Mutating a two-helix minibinder against a Tenacibaculum NlpE-like protein

The target, an NlpE-like protein from Tenacibaculum or possibly one domain of it: MRKITLVLFLFTTVFSSIAQNREGSLFYSTVEKTDSIYKANVDIYEVGKIEYIQIQLVDENKNELASEMAQLINREGKYFLSFKNTEKPVYPENIELTLKNEYNEINYPQINIKLYDASLRILDYSQTVFY

The starting minibinder, 68 residues long: SLEEDYEIFLENYQSQQRFFERRLAAINAIADGEEYDRKMAHLEARYDEFITLSAEKFRKLAELMAAQ

Predicted complex (target, then binder):
Amino acid sequence: MRKITLVLFLFTTVFSSIAQNREGSLFYSTVEKTDSIYKANVDIYEVGKIEYIQIQLVDENKNELASEMAQLINREGKYFLSFKNTEKPVYPENIELTLKNEYNEINYPQINIKLYDASLRILDYSQTVFY
Amino acid sequence: SLEEDYEIFLENYQSQQRFFERRLAAINAIADGEEYDRKMAHLEARYDEFITLSAEKFRKLAELMAAQ
């Protein structure tokens, strides 16, 4: 198992682009669209400086159509997610965020997931376009 | 444009590959065998999901680009 996983990982690894020299790659995420609802699952291996997680919907011209912000709260090693005025316990490797699109017909909608530190500086992000 | 969407796809793919590389390195440093096995199984499941979804997105983009 371990050797097979390493071989698959190496075979499918795309060469890191220009040069790895920043704090990217803090999370893995998936985004699913069902009707007008976007659901993201976010996997943060090491929380570090991460304090906020944003799910944002933009159109093809990068206009923000909707946005929701979650706060990841660490209380003595236990994590809670404050999202849409509700606070619940959470595991950082399985954070769920939802965003509803209330606009009619959007060409090539894009979901951005952004991680922020306590000073609201962007630490990492991902982009998912829907066709 | 579809070309811009392909660049976004590629940038995201590379970023997520870096995530998996970092997590794998951290798991390989775990001395406890049970914790190692649990975390590696989780990483393998996520990586399989990532490759499956990336392949589907790539196929969709290739289809759209061929049709334009």

The site spans target strands carrying Y28, T30, N41 and D43, nearby loops with Y45 and E93, and the tail ending at Y131. The binder's first helix supplies F19, F20 and R23, and its second supplies R46, K57 and K60, among others. All structures and binding changes here are a computational model's predictions, not observations. Each candidate is compared with its parent, the best design so far.

The first candidate changes S to I at position 15 and K to Y at position 57, and it ranks lower. Binder I15 rests against target R22, G24 and S25, while Y57 trades lysine's hydrogen bond to the target V129 backbone for contact with target Y131. The added contact does not pay off, and either mutation could be responsible.

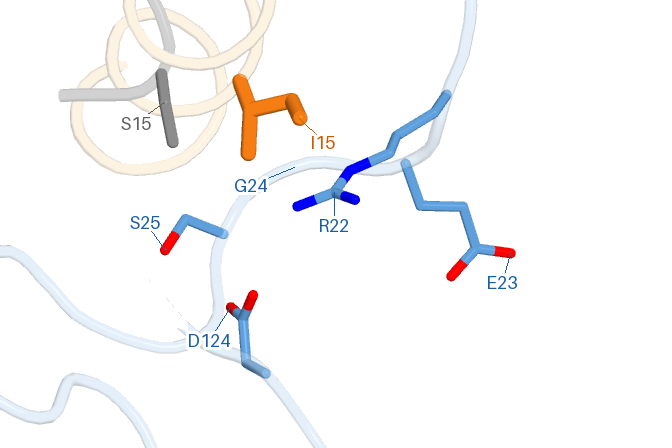
S to I at position 15 near target R22, G24 and S25, with the old side chain gray, the new one orange and target residues blue. Here and below, any dashes link polar atoms that lie close in one sampled model; the text counts only contacts that most of the models share.

With Y to R at position 36 and K to R at position 60, predicted binding is essentially unchanged. Binder position 36 loses its contact with target R2, which therefore seems dispensable. At 60, one long, positive side chain replaces another against target Y131.

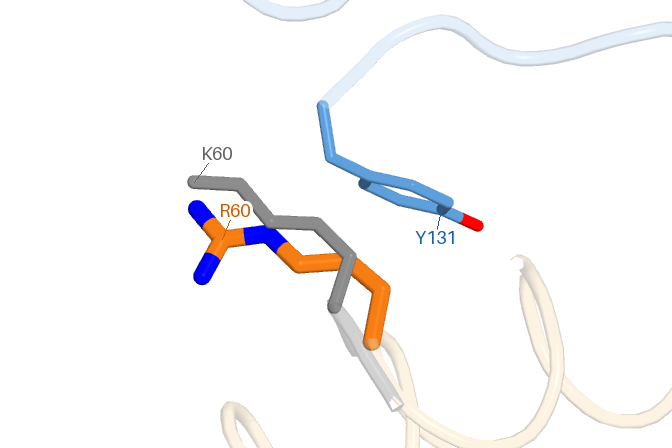
K to R at position 60, beside target Y131.

Changing K to N at position 57 makes the modelled interaction stronger, and this candidate becomes the parent. The shorter, neutral asparagine gives up the bond to target V129 and only grazes Y131. Farther away, binder S15 gains a hydrogen bond to target S25 and binder R22 meets target G24. The benefit may be indirect, since the local contacts do not explain it.

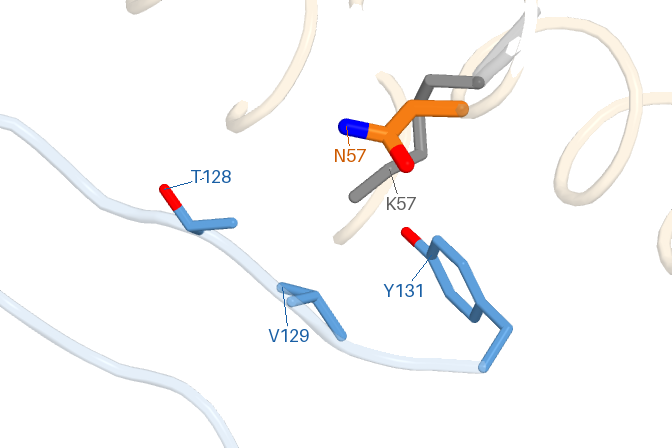
K to N at position 57, with target T128, V129 and Y131.

The next candidate combines R to F at position 23, R to E at position 46 and F to I at position 50. It ranks far lower, and the model cannot place it reliably. In the parent, both arginines form salt bridges with target D43, and binder F50 lies against target Y28. Removing those positive charges and putting an acid near D43 is a plausible cause, though the effects cannot be separated.

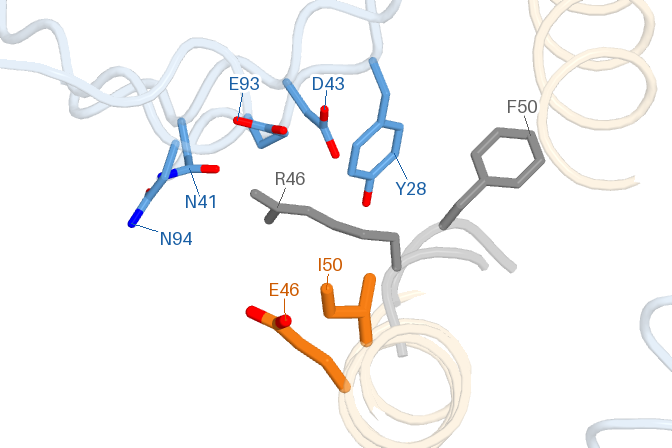
R to E at position 46 and F to I at position 50, overlaid on the parent's pose near target Y28, N41 and D43.

Together, I to E at position 8, F to K at position 19 and E to R at position 21 are predicted to strengthen binding, and all are carried forward. The pose shifts. Binder E8 leaves target Q127 for V129 and forms a salt bridge with target K62. Binder K19 keeps phenylalanine's contact with target F27 and Y28, adding a salt bridge to D124 and a hydrogen bond to the Y125 backbone. Lysine suits such a spot because its carbon chain can lie along rings while its tip reaches an acid. Binder R21 has no lasting partner, where glutamate bonded to target T13. The new charge pairs may explain the gain, but neither is tested alone.

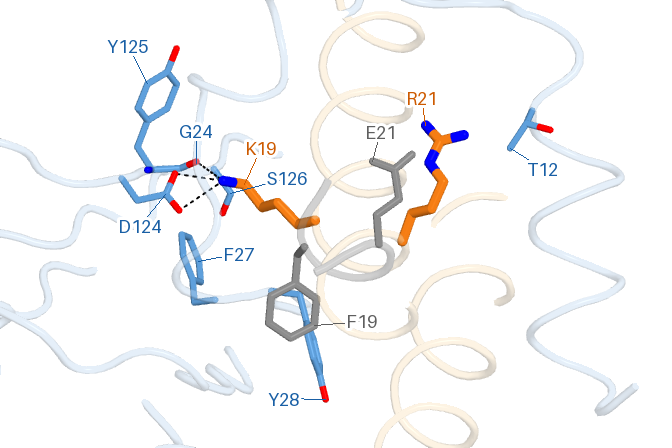
F to K at position 19 and E to R at position 21, with target F27, Y28, D124 and Y125.

R to I at position 23 is predicted to weaken binding. In this parent, the arginine lies against target Y28 and Y45 and pairs with target E93. Isoleucine keeps the ring contacts and adds target L26 and F27, but cannot form the salt bridge. Binder R38 picks up E93 instead, apparently without making up the loss.

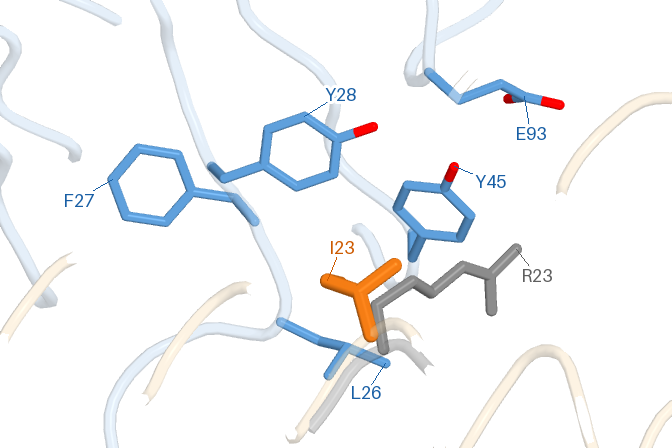
R to I at position 23, among target L26, F27, Y28, Y45 and E93.

After L to F at position 43, the candidate ranks much lower and has no trustworthy pose. The parent's leucine sits against target Y28, and a larger, rigid ring may not fit there.

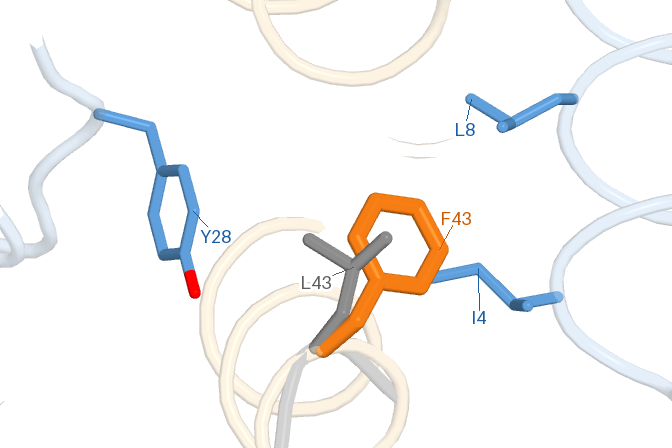
L to F at position 43, overlaid on the parent's pose near target I4, L8 and Y28.

E to V at position 44 leaves the ranking about level, so the parent stays. Glutamate touches target I4 and valine has no regular partner, suggesting that this contact contributes little.

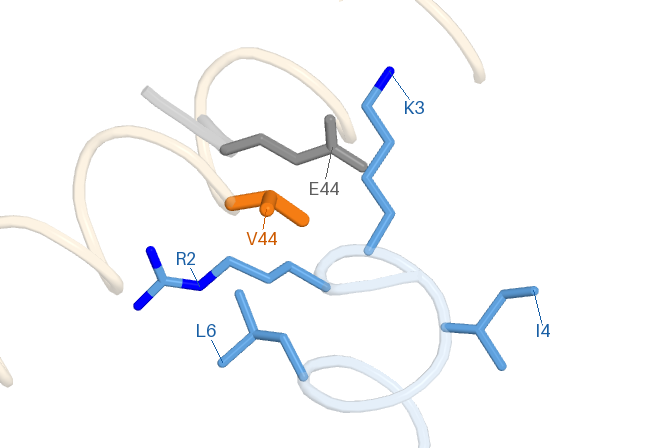
E to V at position 44, near target R2, K3, I4 and L6.

A candidate with Q to S at position 17 and K to H at position 60 is predicted to bind more tightly and becomes the parent. Neither residue at 17 holds a contact with the target. Binder H60 stays against target Y131, as lysine did, and adds a hydrogen bond to its backbone. Meanwhile, binder Q16 moves its hydrogen bonds from target S29 to T128 and the Q127 backbone. A firmer hold on the tail is a reasonable explanation, although either mutation may contribute.

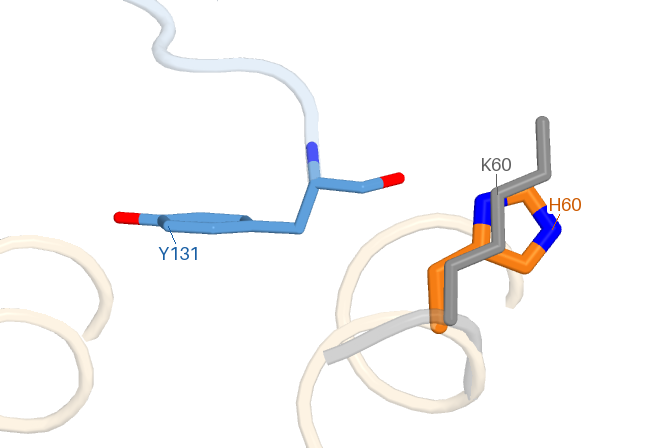
K to H at position 60, beside target Y131.

The modelled interaction gets much weaker with Q to Y at position 14, Q to D at position 16 and H to K at position 42, and the pose is uncertain. Binder Q14 only brushes target F15 in the parent, but Q16 bonds to the tail and H42 to target D43 and the E93 backbone. A shorter aspartate and a flexible lysine may fail to reproduce those bonds.

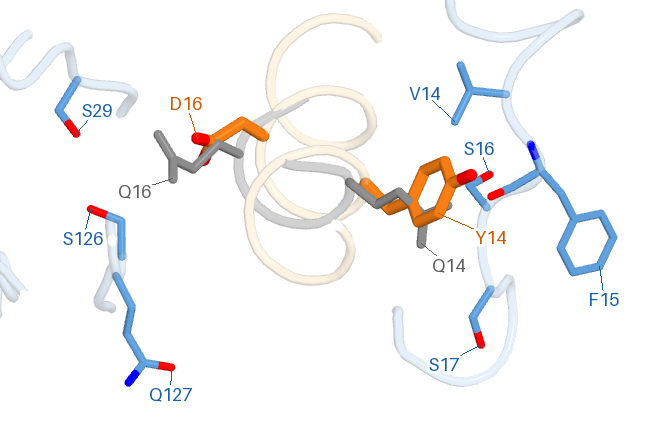
Q to Y at position 14 and Q to D at position 16, overlaid on the parent's pose near target F15, S29 and Q127.

L to Q at position 24 ranks far lower, and the binder adopts a different pose. Neither side chain keeps in touch with the target, so contacts offer no explanation. Perhaps leucine helps hold the binder's helices together.

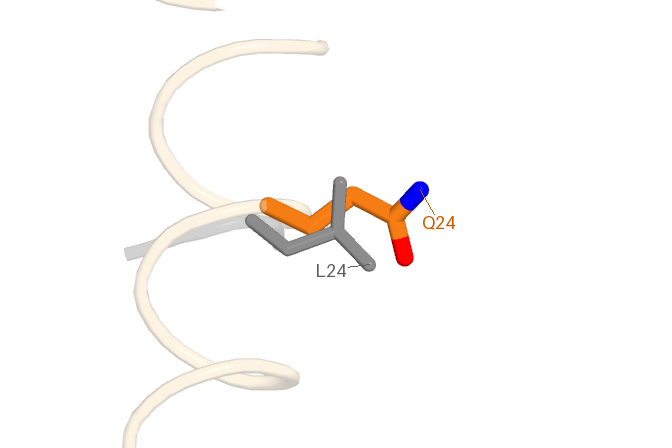
L to Q at position 24, with the parent overlaid on the new pose and no target residue close enough to draw.

Combining Q to V at position 16, L to Y at position 43 and E to A at position 44 is predicted to weaken binding greatly. The binder sits differently, with V16 against target E23 and Y28 and its side chain unable to form glutamine's hydrogen bonds. Binder Y43 loses leucine's contact with target Y28, and position 44 stays unengaged. The earlier phenylalanine result makes the ring at 43 a suspect, alongside the lost bonds.

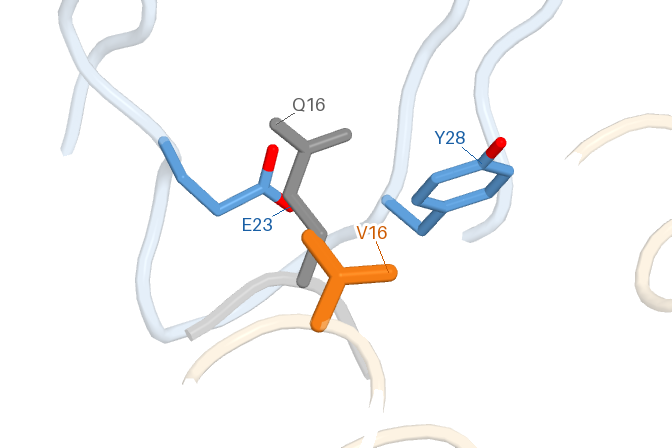
Q to V at position 16 near target E23 and Y28, with the parent overlaid on the new pose.

Another candidate carries L to F at position 43, L to Y at position 53 and L to F at position 61. It ranks much lower, with no dependable placement. The parent's leucines touch target Y28, E32 and Y131, respectively. Since F43 alone was very costly in an earlier parent, this says little about the other rings.

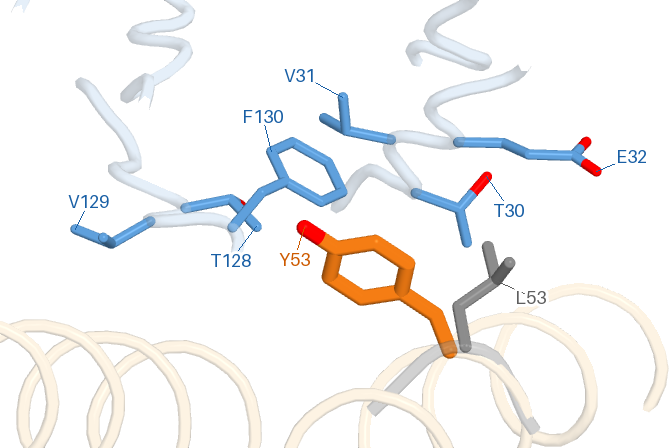
L to Y at position 53, overlaid on the parent's pose near target T30, E32 and F130.

With E to K at position 44 and L to Q at position 53, the binder is predicted to bind more weakly. Position 44 still has no partner. Binder Q53 leaves target E32 to bond with the V31 backbone and touch F130, but the pose shifts and binder Q16 loses its bonds to the tail. That exchange may be a net loss.

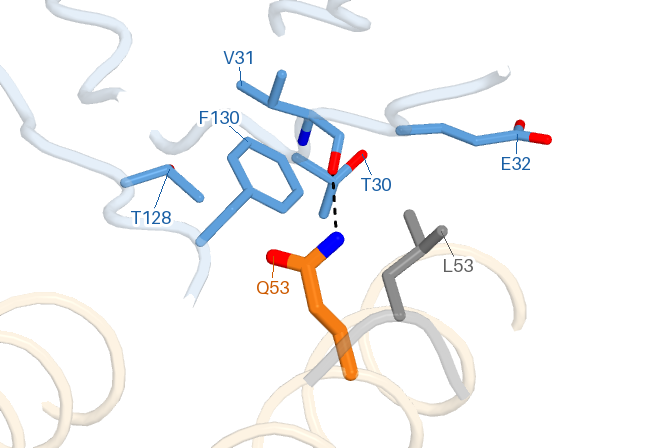
L to Q at position 53, with target V31, E32 and F130.

Q to L at position 14 with K to Y at position 19 makes the modelled interaction far weaker. Binder L14 gains contact with target S16 and I18. Binder Y19 lies along target F27, Y28 and Y45 and bonds to D43, but lysine's links to D124 and Y125 are gone. The pose shifts, and binder D5 and F9 lose their bond and contact, respectively, with target Y131. This fits a preference for lysine over a ring at 19, without isolating it.

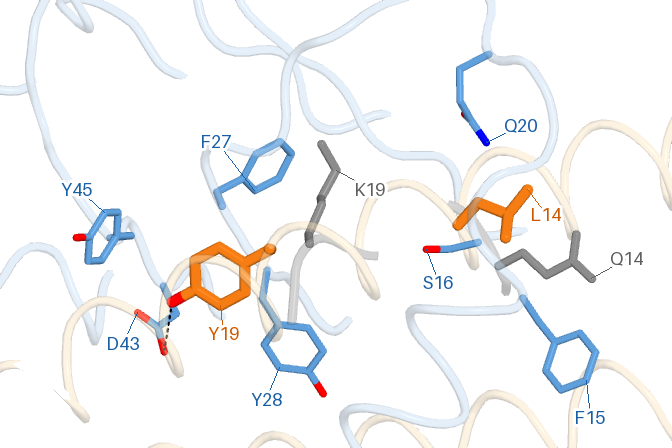
K to Y at position 19 and Q to L at position 14, with target S16, F27, Y28, D43 and Y45.

On its own, R to V at position 46 ranks far lower and leaves the pose unresolved. Arginine lies against target Y28 and N41, forms a salt bridge with D43 and bonds to N94. Valine lacks both the reach and the charge, as would matter for an anchor here, and the earlier candidate carrying glutamate also fared badly.

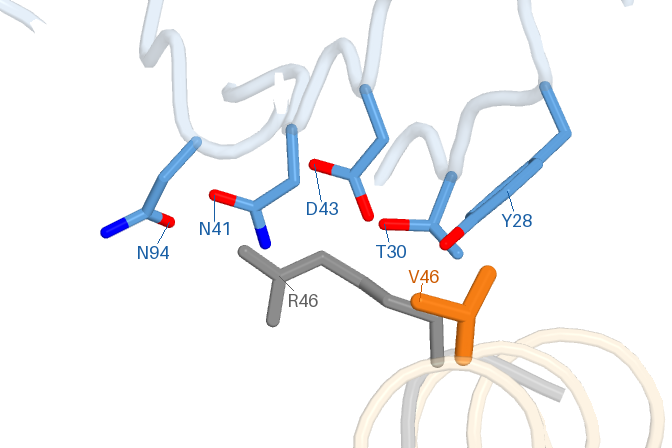
R to V at position 46, overlaid on the parent's pose near target Y28, N41, D43 and N94.

H to N at position 42 is predicted to weaken binding. Asparagine keeps the bond to the target E93 backbone but exchanges histidine's hold on D43 for a bond to Y28. The pose shifts and binder Q16 loses its bond to target Q127, suggesting that histidine helps set the binder's alignment.

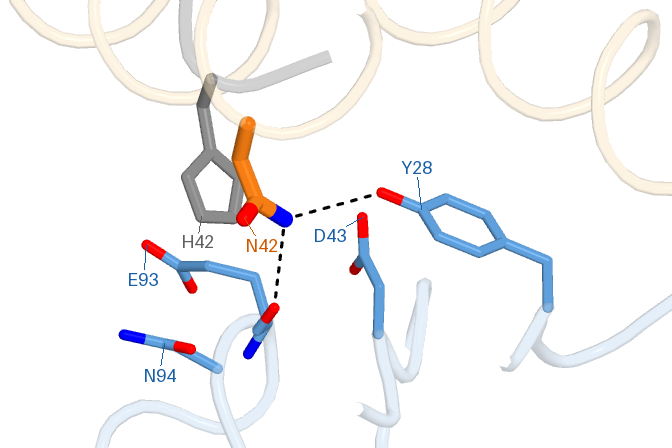
H to N at position 42, with target Y28, D43 and E93.

The best design overall carries E8, S17, K19, R21, N57 and H60. It ranks far above the start, and its predicted interface is confident.

Its sequence is: SLEEDYEEFLENYQSQSRKFRRRLAAINAIADGEEYDRKMAHLEARYDEFITLSAENFRHLAELMAAQ

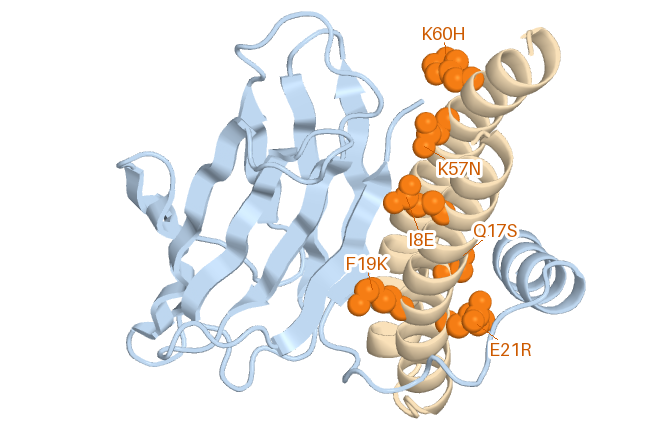
The final complex, with the target pale blue, the binder pale orange and the mutated side chains as orange spheres.

The predictions favor a binder that surrounds target Y28 while pairing with the acids nearby. Single mutations support long, positive arginines at binder positions 46 and 23, facing target D43 and E93, with histidine at 42 and leucine at 43. Grouped mutations suggest lysine at 19 for target D124 and glutamate at 8 for target K62. Along the target's tail, the favored design uses hydrogen-bonding side chains at binder positions 16, 57 and 60 (glutamine, asparagine and histidine), while binder F9 and L61 rest against target Y131.

The same predictions argue against hydrophobic replacements for those arginines, aromatic rings at binder position 43, and glutamine in place of binder L24, even though that leucine makes no lasting target contact.